The target is an IrrE N-terminal-like domain-containing protein from Oceanospirillaceae.

Target sequence: MDFRYLTPGEKELARSVFFNEIDYSKIRIYNRKWQFFQPKDRAMAPNGNIYYPQGSNQYSSNFYNADIHKRATFIHELGHVWQHQNKINVKLRGTFERSYDYLPLSPDTNFNDLGIEQQAQMIRDYYYLMHGFRGDGWPDIEIYKLVIPFIK

Starting binder: NIYRRLLRRLEEIQEIMKRKILAIIKRYKSENGNDDDDDDDDDDDDDLINLPGAPPELRERVRIRLKAYILVQVLIEKLEDLIDDEDDDDDDDQ

A model of the two together, with the target as the first chain:
Amino acid sequence: MDFRYLTPGEKELARSVFFNEIDYSKIRIYNRKWQFFQPKDRAMAPNGNIYYPQGSNQYSSNFYNADIHKRATFIHELGHVWQHQNKINVKLRGTFERSYDYLPLSPDTNFNDLGIEQQAQMIRDYYYLMHGFRGDGWPDIEIYKLVIPFIK
Amino acid sequence: NIYRRLLRRLEEIQEIMKRKILAIIKRYKSENGNDDDDDDDDDDDDDLINLPGAPPELRERVRIRLKAYILVQVLIEKLEDLIDDEDDDDDDDQ
Repeated sequence: MDFRYLTPGEKELARSVFFNEIDYSKIRIYNRKWQFFQPKDRAMAPNGNIYYPQGSNQYSSNFYNADIHKRATFIHELGHVWQHQNKINVKLRGTFERSYDYLPLSPDTNFNDLGIEQQAQMIRDYYYLMHGFRGDGWPDIEIYKLVIPFIK
Repeated sequence: NIYRRLLRRLEEIQEIMKRKILAIIKRYKSENGNDDDDDDDDDDDDDLINLPGAPPELRERVRIRLKAYILVQVLIEKLEDLIDDEDDDDDDDQ
């Protein structure tokens, strides 16, 4: 079998951010490239599944037990899974959209006006903030809760 | 059946597209003294999507072809879903 499903811990991790907005039972994690152009050190989630190239430093067999950075990159890819399950074309847009930077972030920011990588990055950074990490220019976590539509 | 035959043809076309993209990149690397090249799917060492340092015309040539490649992949994945739905319906009816 060339893929695995989420572990119970990974579902618990993902539910802390996405709640019931993702059908977790359908997600496949591959330890191979999606397509030849995928960089070896970069995960992709173009079709509702997540692809970690063999030898990727981002991969874990159980992200629940992984360090914060691997968990955050996993949450980023789950952002793309959420987008796919909401009928966004992640294959083309995810390959060529280059805008990750969503800052400055304010209560007036409209999440749906952001590009798909900006959305996934904002969700990733929310996960970092939940765990006590803060990057340059990140506003208070309450702003993220206001802007990200499925966080209550 | 015809869906599986179409799938196979799309995969053949996509392989041709892949080979052309890699040939364009390999020629550029060779002409600029970059080493090469094992066949590593060296895409893991290079950013084939953005081709940093490459002339804008080369980037555009590669990006147009990657877009076409990805559009074929969209068709392949939709066709695979149709084939799977057909198989699932048969199983459910059994």

All structures and binding effects described here are computed, and however plausible, none has been measured.

## Variant 1

Binder Leu22 rests against target Phe36, Asn50 grazes target Arg98, and Asp43 has no steady partner. What do Leu22Val, Asp43Asn and Asn50Asp do?

Prediction: Computed affinity is essentially unchanged, so the starting design remains the incumbent. Val22 keeps the Phe36 contact, and Asp50 forms a salt bridge with Arg98, without evident net benefit.

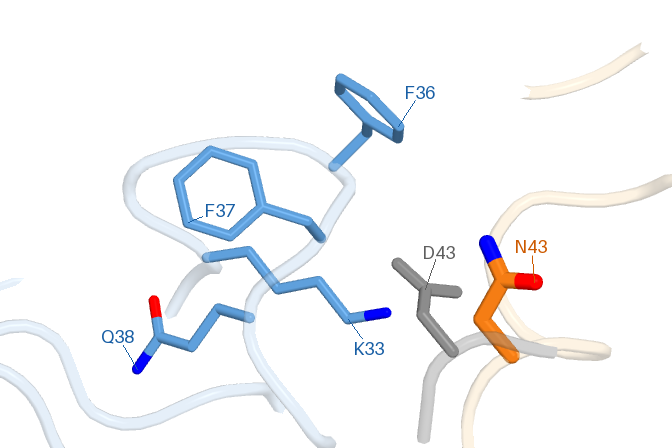
Asp43Asn near target Lys33, Phe36, Phe37 and Gln38, with the old side chain gray, the new one orange and target residues blue. Dashes in these pictures mark polar contacts in a single prediction; a bond that most other predictions lack is treated as absent in the text.

## Variant 2

Binder Asn50 skims target Arg98, Val74 lies against target Lys91, and Asp84 is unengaged. How do Asn50Phe, Val74Asp and Asp84Glu fare?

Prediction: Predicted affinity rises, and all three mutations carry forward. Phe50 covers target Phe96 and Arg98, while Asp74 and Glu84 form salt bridges with target Lys91 and Arg28, respectively. Added aromatic packing and charge pairing probably outweigh contacts lost by binder Leu48 and Ile49, though no single mutation can be credited.

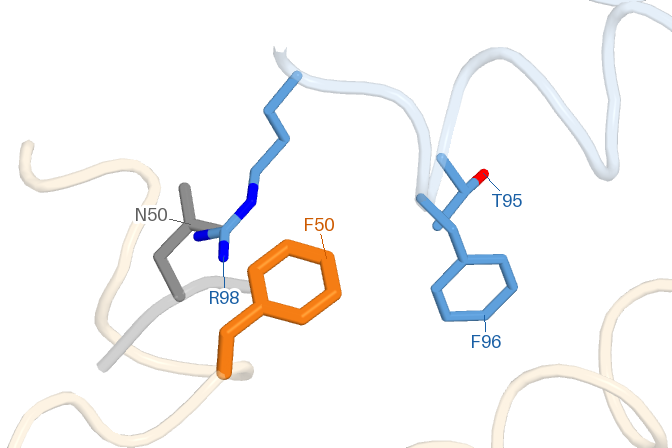
Asn50Phe beside target Thr95, Phe96 and Arg98.

## Variant 3

In the new incumbent, Lys67 meets target Phe96, Leu71 brushes target Leu92, and Glu57 makes no lasting contact. What follows from Glu57Ala, Lys67Ile and Leu71Met?

Prediction: Modelled affinity holds about level, and the incumbent stays. Ile67 touches target Thr95, and Met71 only skims Leu92. New hydrogen bonds elsewhere may offset lost packing on Phe96.

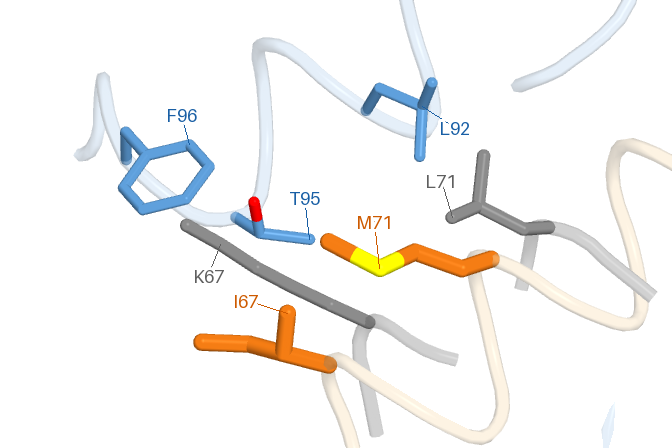
Lys67Ile and Leu71Met with target Leu92, Thr95 and Phe96.

## Variant 4

Binder Asp45 has no steady partner, while Asp46 touches target Pro39 and pairs with target Arg42. What happens with Asp45Val and Asp46Leu?

Prediction: The pair raises predicted affinity and joins the incumbent. Both new side chains contact target Phe37, and Leu46 also meets Pro39. Nonpolar groups likely suit this hydrophobic loop better than carboxylates. Binder Asp42 also gains contact with target Phe36, and binder Asp43 pairs with target Lys33.

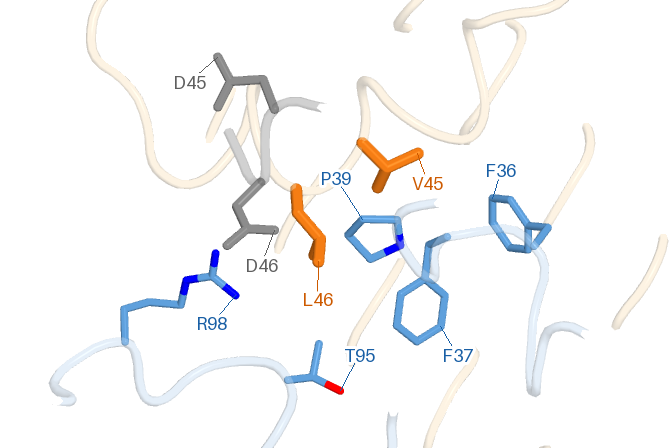
Asp45Val and Asp46Leu near target Phe36, Phe37 and Pro39, with the old binder laid onto the new pose.

## Variant 5

Binder Asp74 and Glu77 both pair with target Lys91, and Glu77 hydrogen-bonds to target Trp34 and Asn47. What is the effect of Asp74Trp and Glu77Gly?

Prediction: Predicted affinity falls sharply. Neither replacement holds a target contact. Removing both salt bridges and the hydrogen bonds is the likely cause, and glycine may also loosen the helix.

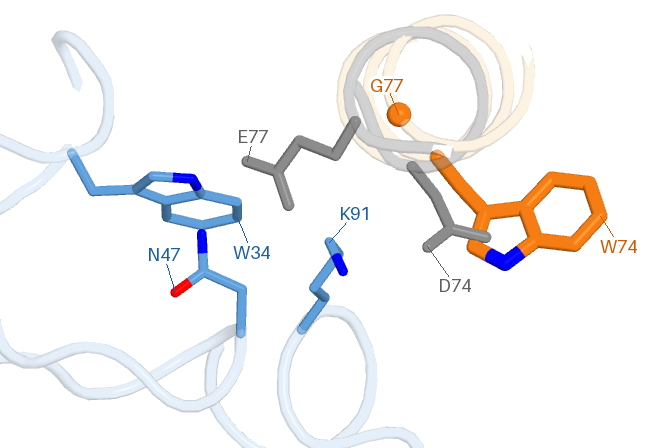
Asp74Trp and Glu77Gly with target Trp34, Asn47 and Lys91.

## Variant 6

Binder Asp43 pairs with target Lys33 and Lys40, Gln73 touches target Trp34 and hydrogen-bonds to target Gln35, and binder Asp40 is unengaged. What do Asp40Glu, Asp43Tyr and Gln73Leu bring?

Prediction: Computed affinity falls. Glu40 and Tyr43 find no steady partner, and Leu73 keeps its packing but cannot supply the hydrogen bond. The missing polar interactions plausibly explain the decline.

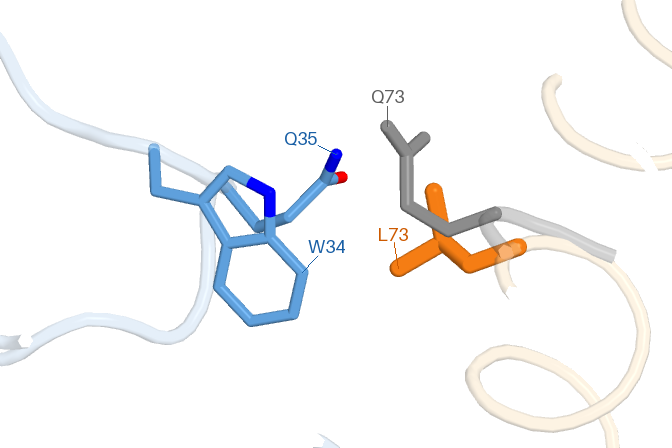
Gln73Leu beside target Trp34 and Gln35.

## Variant 7

Binder Lys18 contacts target Phe36, Leu46 covers target Phe37 and Pro39, and Leu66 spans target Phe37 and Phe96. How does the design respond to Lys18Leu, Leu46Asp and Leu66Met?

Prediction: There is a large fall in predicted affinity. Leu18 retains Phe36, but Asp46 disengages, and both Met66 and binder Phe50 lose Phe96. Thinner coverage of the target's aromatic rings is probably responsible.

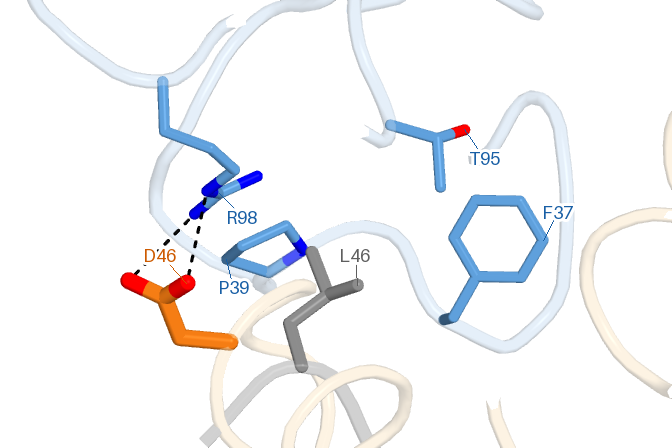
Leu46Asp near target Phe37, Pro39, Thr95 and Arg98.

## Variant 8

Binder Phe50 lies against target Phe96 and Arg98, Glu77 links target Trp34, Asn47 and Lys91, and Glu84 pairs with target Arg28. What comes of Phe50Val, Glu77Lys and Glu84Asn?

Prediction: Modelled affinity falls far below the incumbent's. Val50 reaches only Arg98, while Lys77 and Asn84 make no stable contacts. A positive charge near target Lys91 may add repulsion to the loss of packing and salt bridges.

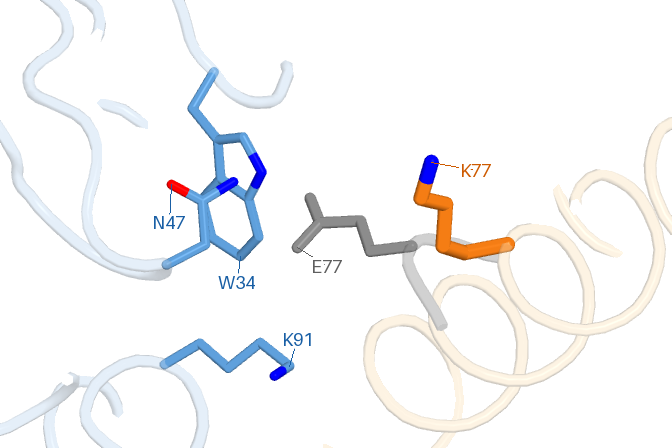
Glu77Lys with target Trp34, Asn47 and Lys91.

## Variant 9

Binder Ile70 nestles among target Phe37, Lys91, Leu92, Thr95 and Phe96. Binder Gln14 grazes target Gln35, and Asp42 touches target Phe36. What do Gln14Glu, Asp42Asn and Ile70Ser do?

Prediction: Predicted affinity falls steeply. The binder cannot be placed reliably, so its new contacts are unknown. One reasonable inference is that small, polar serine leaves a largely hydrophobic site unfilled, although the other mutations may contribute.

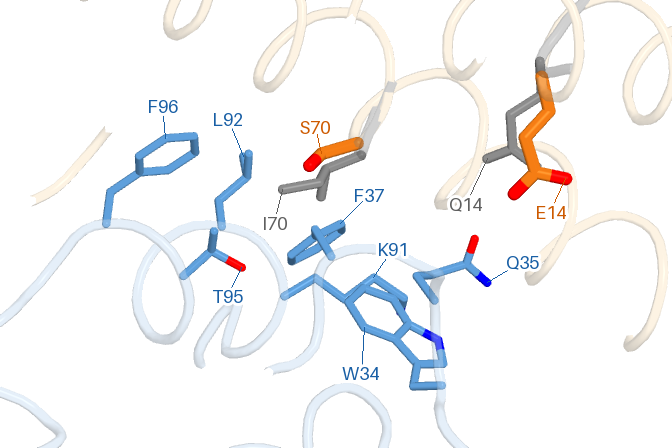
Ile70Ser and Gln14Glu laid onto the earlier design's pose, near target Gln35, Phe37, Leu92 and Phe96.

## Variant 10

Binder Ile70 occupies that same site between target Phe37 and Phe96, while binder Asp40 lacks a partner. What about Asp40Lys with Ile70Arg?

Prediction: Computed affinity again falls a long way, and no trustworthy bound arrangement emerges. Long, charged arginine probably fits poorly among nonpolar neighbors. Both variants at position 70 point to a need for hydrophobic packing, though neither isolates it.

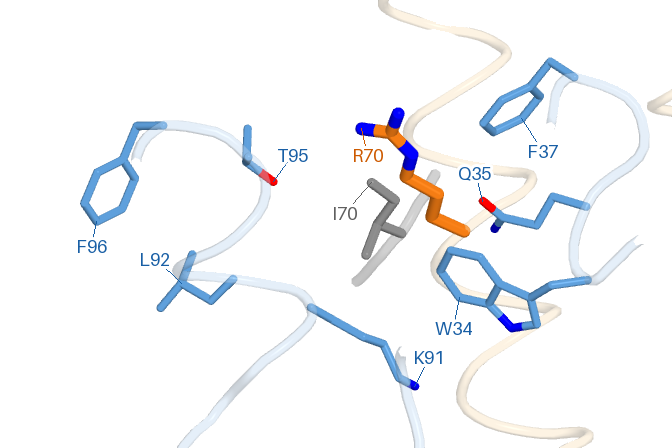
Ile70Arg with target Phe37, Lys91, Leu92, Thr95 and Phe96.

## Variant 11

Binder Leu46 meets target Phe37 and Pro39, while Tyr69 lies along target Gln35, Phe36 and Phe37, hydrogen-bonding to Gln35. How do Leu46Phe and Tyr69His fare?

Prediction: Together they lower predicted affinity. Phe46 keeps its contacts and adds target Thr95, but His69 loses Phe37 and the hydrogen bond. Histidine may be too short to do tyrosine's job, though a cost from the bulkier Phe46 cannot be excluded.

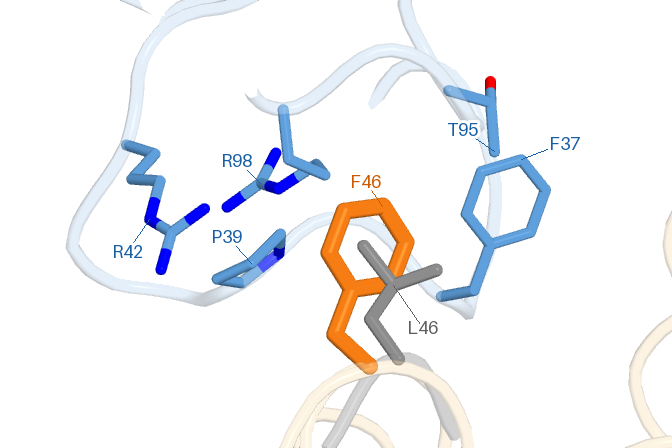
Leu46Phe near target Phe37, Pro39 and Thr95.

## Variant 12

Binder Lys18 and Asp42 both touch target Phe36. What results from Lys18Trp and Asp42Met?

Prediction: Modelled affinity falls heavily. Trp18 contacts target Phe36 and Phe37, and Met42 meets Phe37. Meanwhile binder Ile21 loses Phe36, and binder Asp43 loses its salt bridge to target Lys33 and its packing against target Lys40. The larger side chains may displace their neighbors, but the contacts do not fully explain so large a drop.

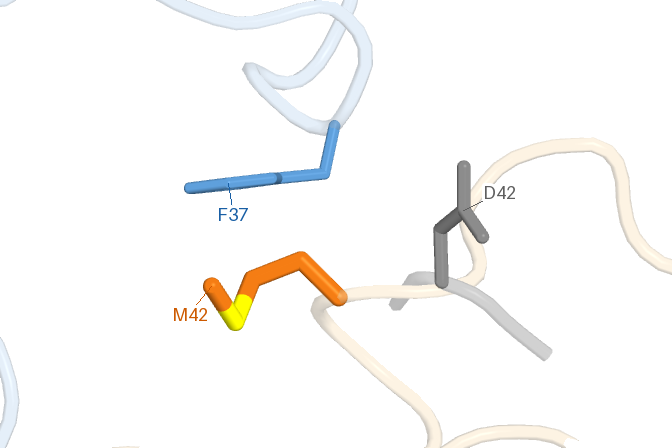
Asp42Met beside target Phe37, with the old binder laid onto the new pose.

## Variant 13

Binder Lys18 leans on target Phe36, and Leu46 on target Phe37 and Pro39. Where do Lys18Tyr and Leu46His lead?

Prediction: Predicted affinity falls. Tyr18 keeps Phe36, although binder Leu22 loses it. His46 retains Pro39 and hydrogen-bonds to target Arg42 and Arg98 but gives up Phe37, suggesting that these polar bonds do not repay the lost packing.

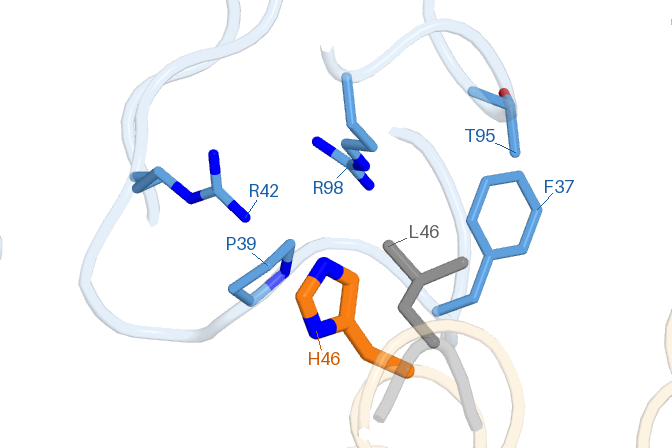
Leu46His with target Phe37, Pro39, Arg42 and Arg98.

## Variant 14

Binder Phe50 contacts target Phe96 and Arg98, and Leu66 bridges target Phe37 and Phe96. What happens with Phe50Met and Leu66Asn?

Prediction: A fall in computed affinity follows. The binder shifts on the target, Met50 has no steady contact, and Asn66 only brushes Phe37. Binder Leu46 also loses Phe37, so these hydrophobic positions may jointly hold the binder in place.

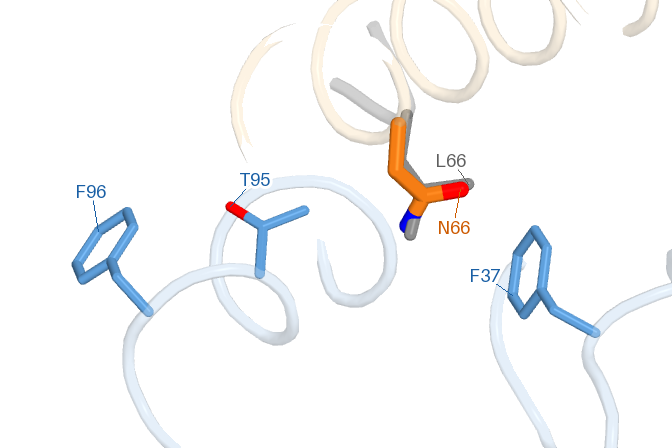
Leu66Asn near target Phe37, Thr95 and Phe96.

## Variant 15

Binder Phe50 covers target Phe96 and Arg98, while Glu77 bonds with target Trp34, Asn47 and Lys91. What is the effect of Phe50Asn and Glu77Asp?

Prediction: Affinity is predicted to fall. Asn50 touches only Arg98, and Asp77 keeps the Lys91 salt bridge but neither hydrogen bond. Aspartate, one carbon shorter, seems to lack the reach, and losing the ring at position 50 may matter too.

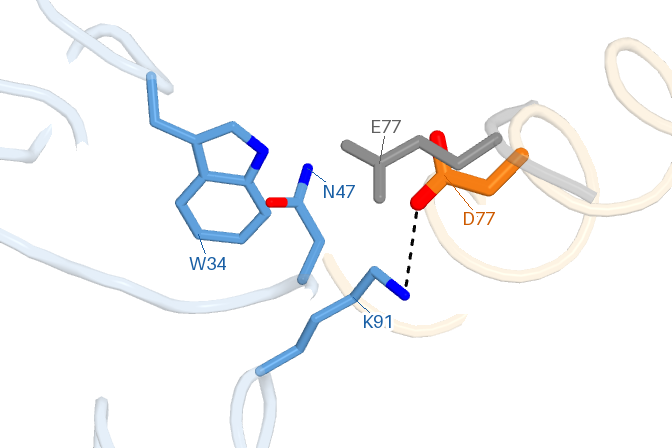
Glu77Asp with target Trp34, Asn47 and Lys91.

## The final design

The best design is variant 4, which carries Asp45Val, Asp46Leu, Asn50Phe, Val74Asp and Asp84Glu. Its predicted affinity is far above that of the starting binder.

Final binder: NIYRRLLRRLEEIQEIMKRKILAIIKRYKSENGNDDDDDDDDDDVLDLIFLPGAPPELRERVRIRLKAYILVQDLIEKLEDLIEDEDDDDDDDQ

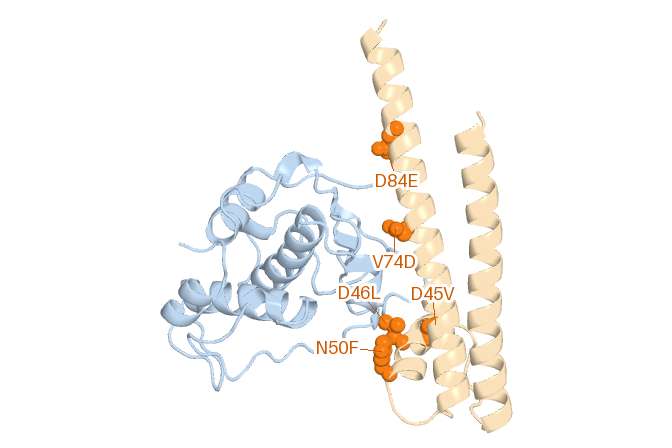
The final complex, with the target pale blue, the binder pale orange and side chains that differ from the start as orange spheres.

The predictions favor hydrophobic coverage of target Phe37 and Phe96, with binder Ile70 at the center, supported by Val45, Leu46, Leu66 and an aromatic ring at position 50. Binder Lys18, Ile21, Leu22 and Asp42 surround target Phe36, while Tyr69 and Gln73 combine packing with hydrogen bonds to target Gln35.

Around this core, they favor acidic binder residues facing the target's positive charges: Asp43 toward Lys33 and Lys40, Asp74 and Glu77 toward Lys91, and Glu84 toward Arg28. Glutamate at 77 also reaches target Trp34 and Asn47.

Because the mutations come in groups, each position's preference is an inference. On that basis, the predictions argue against polar or charged residues at binder positions 46, 66 and 70, added bulk at 18 and 42 together, and replacements that sacrifice the hydrogen bonds at 69, 73 and 77.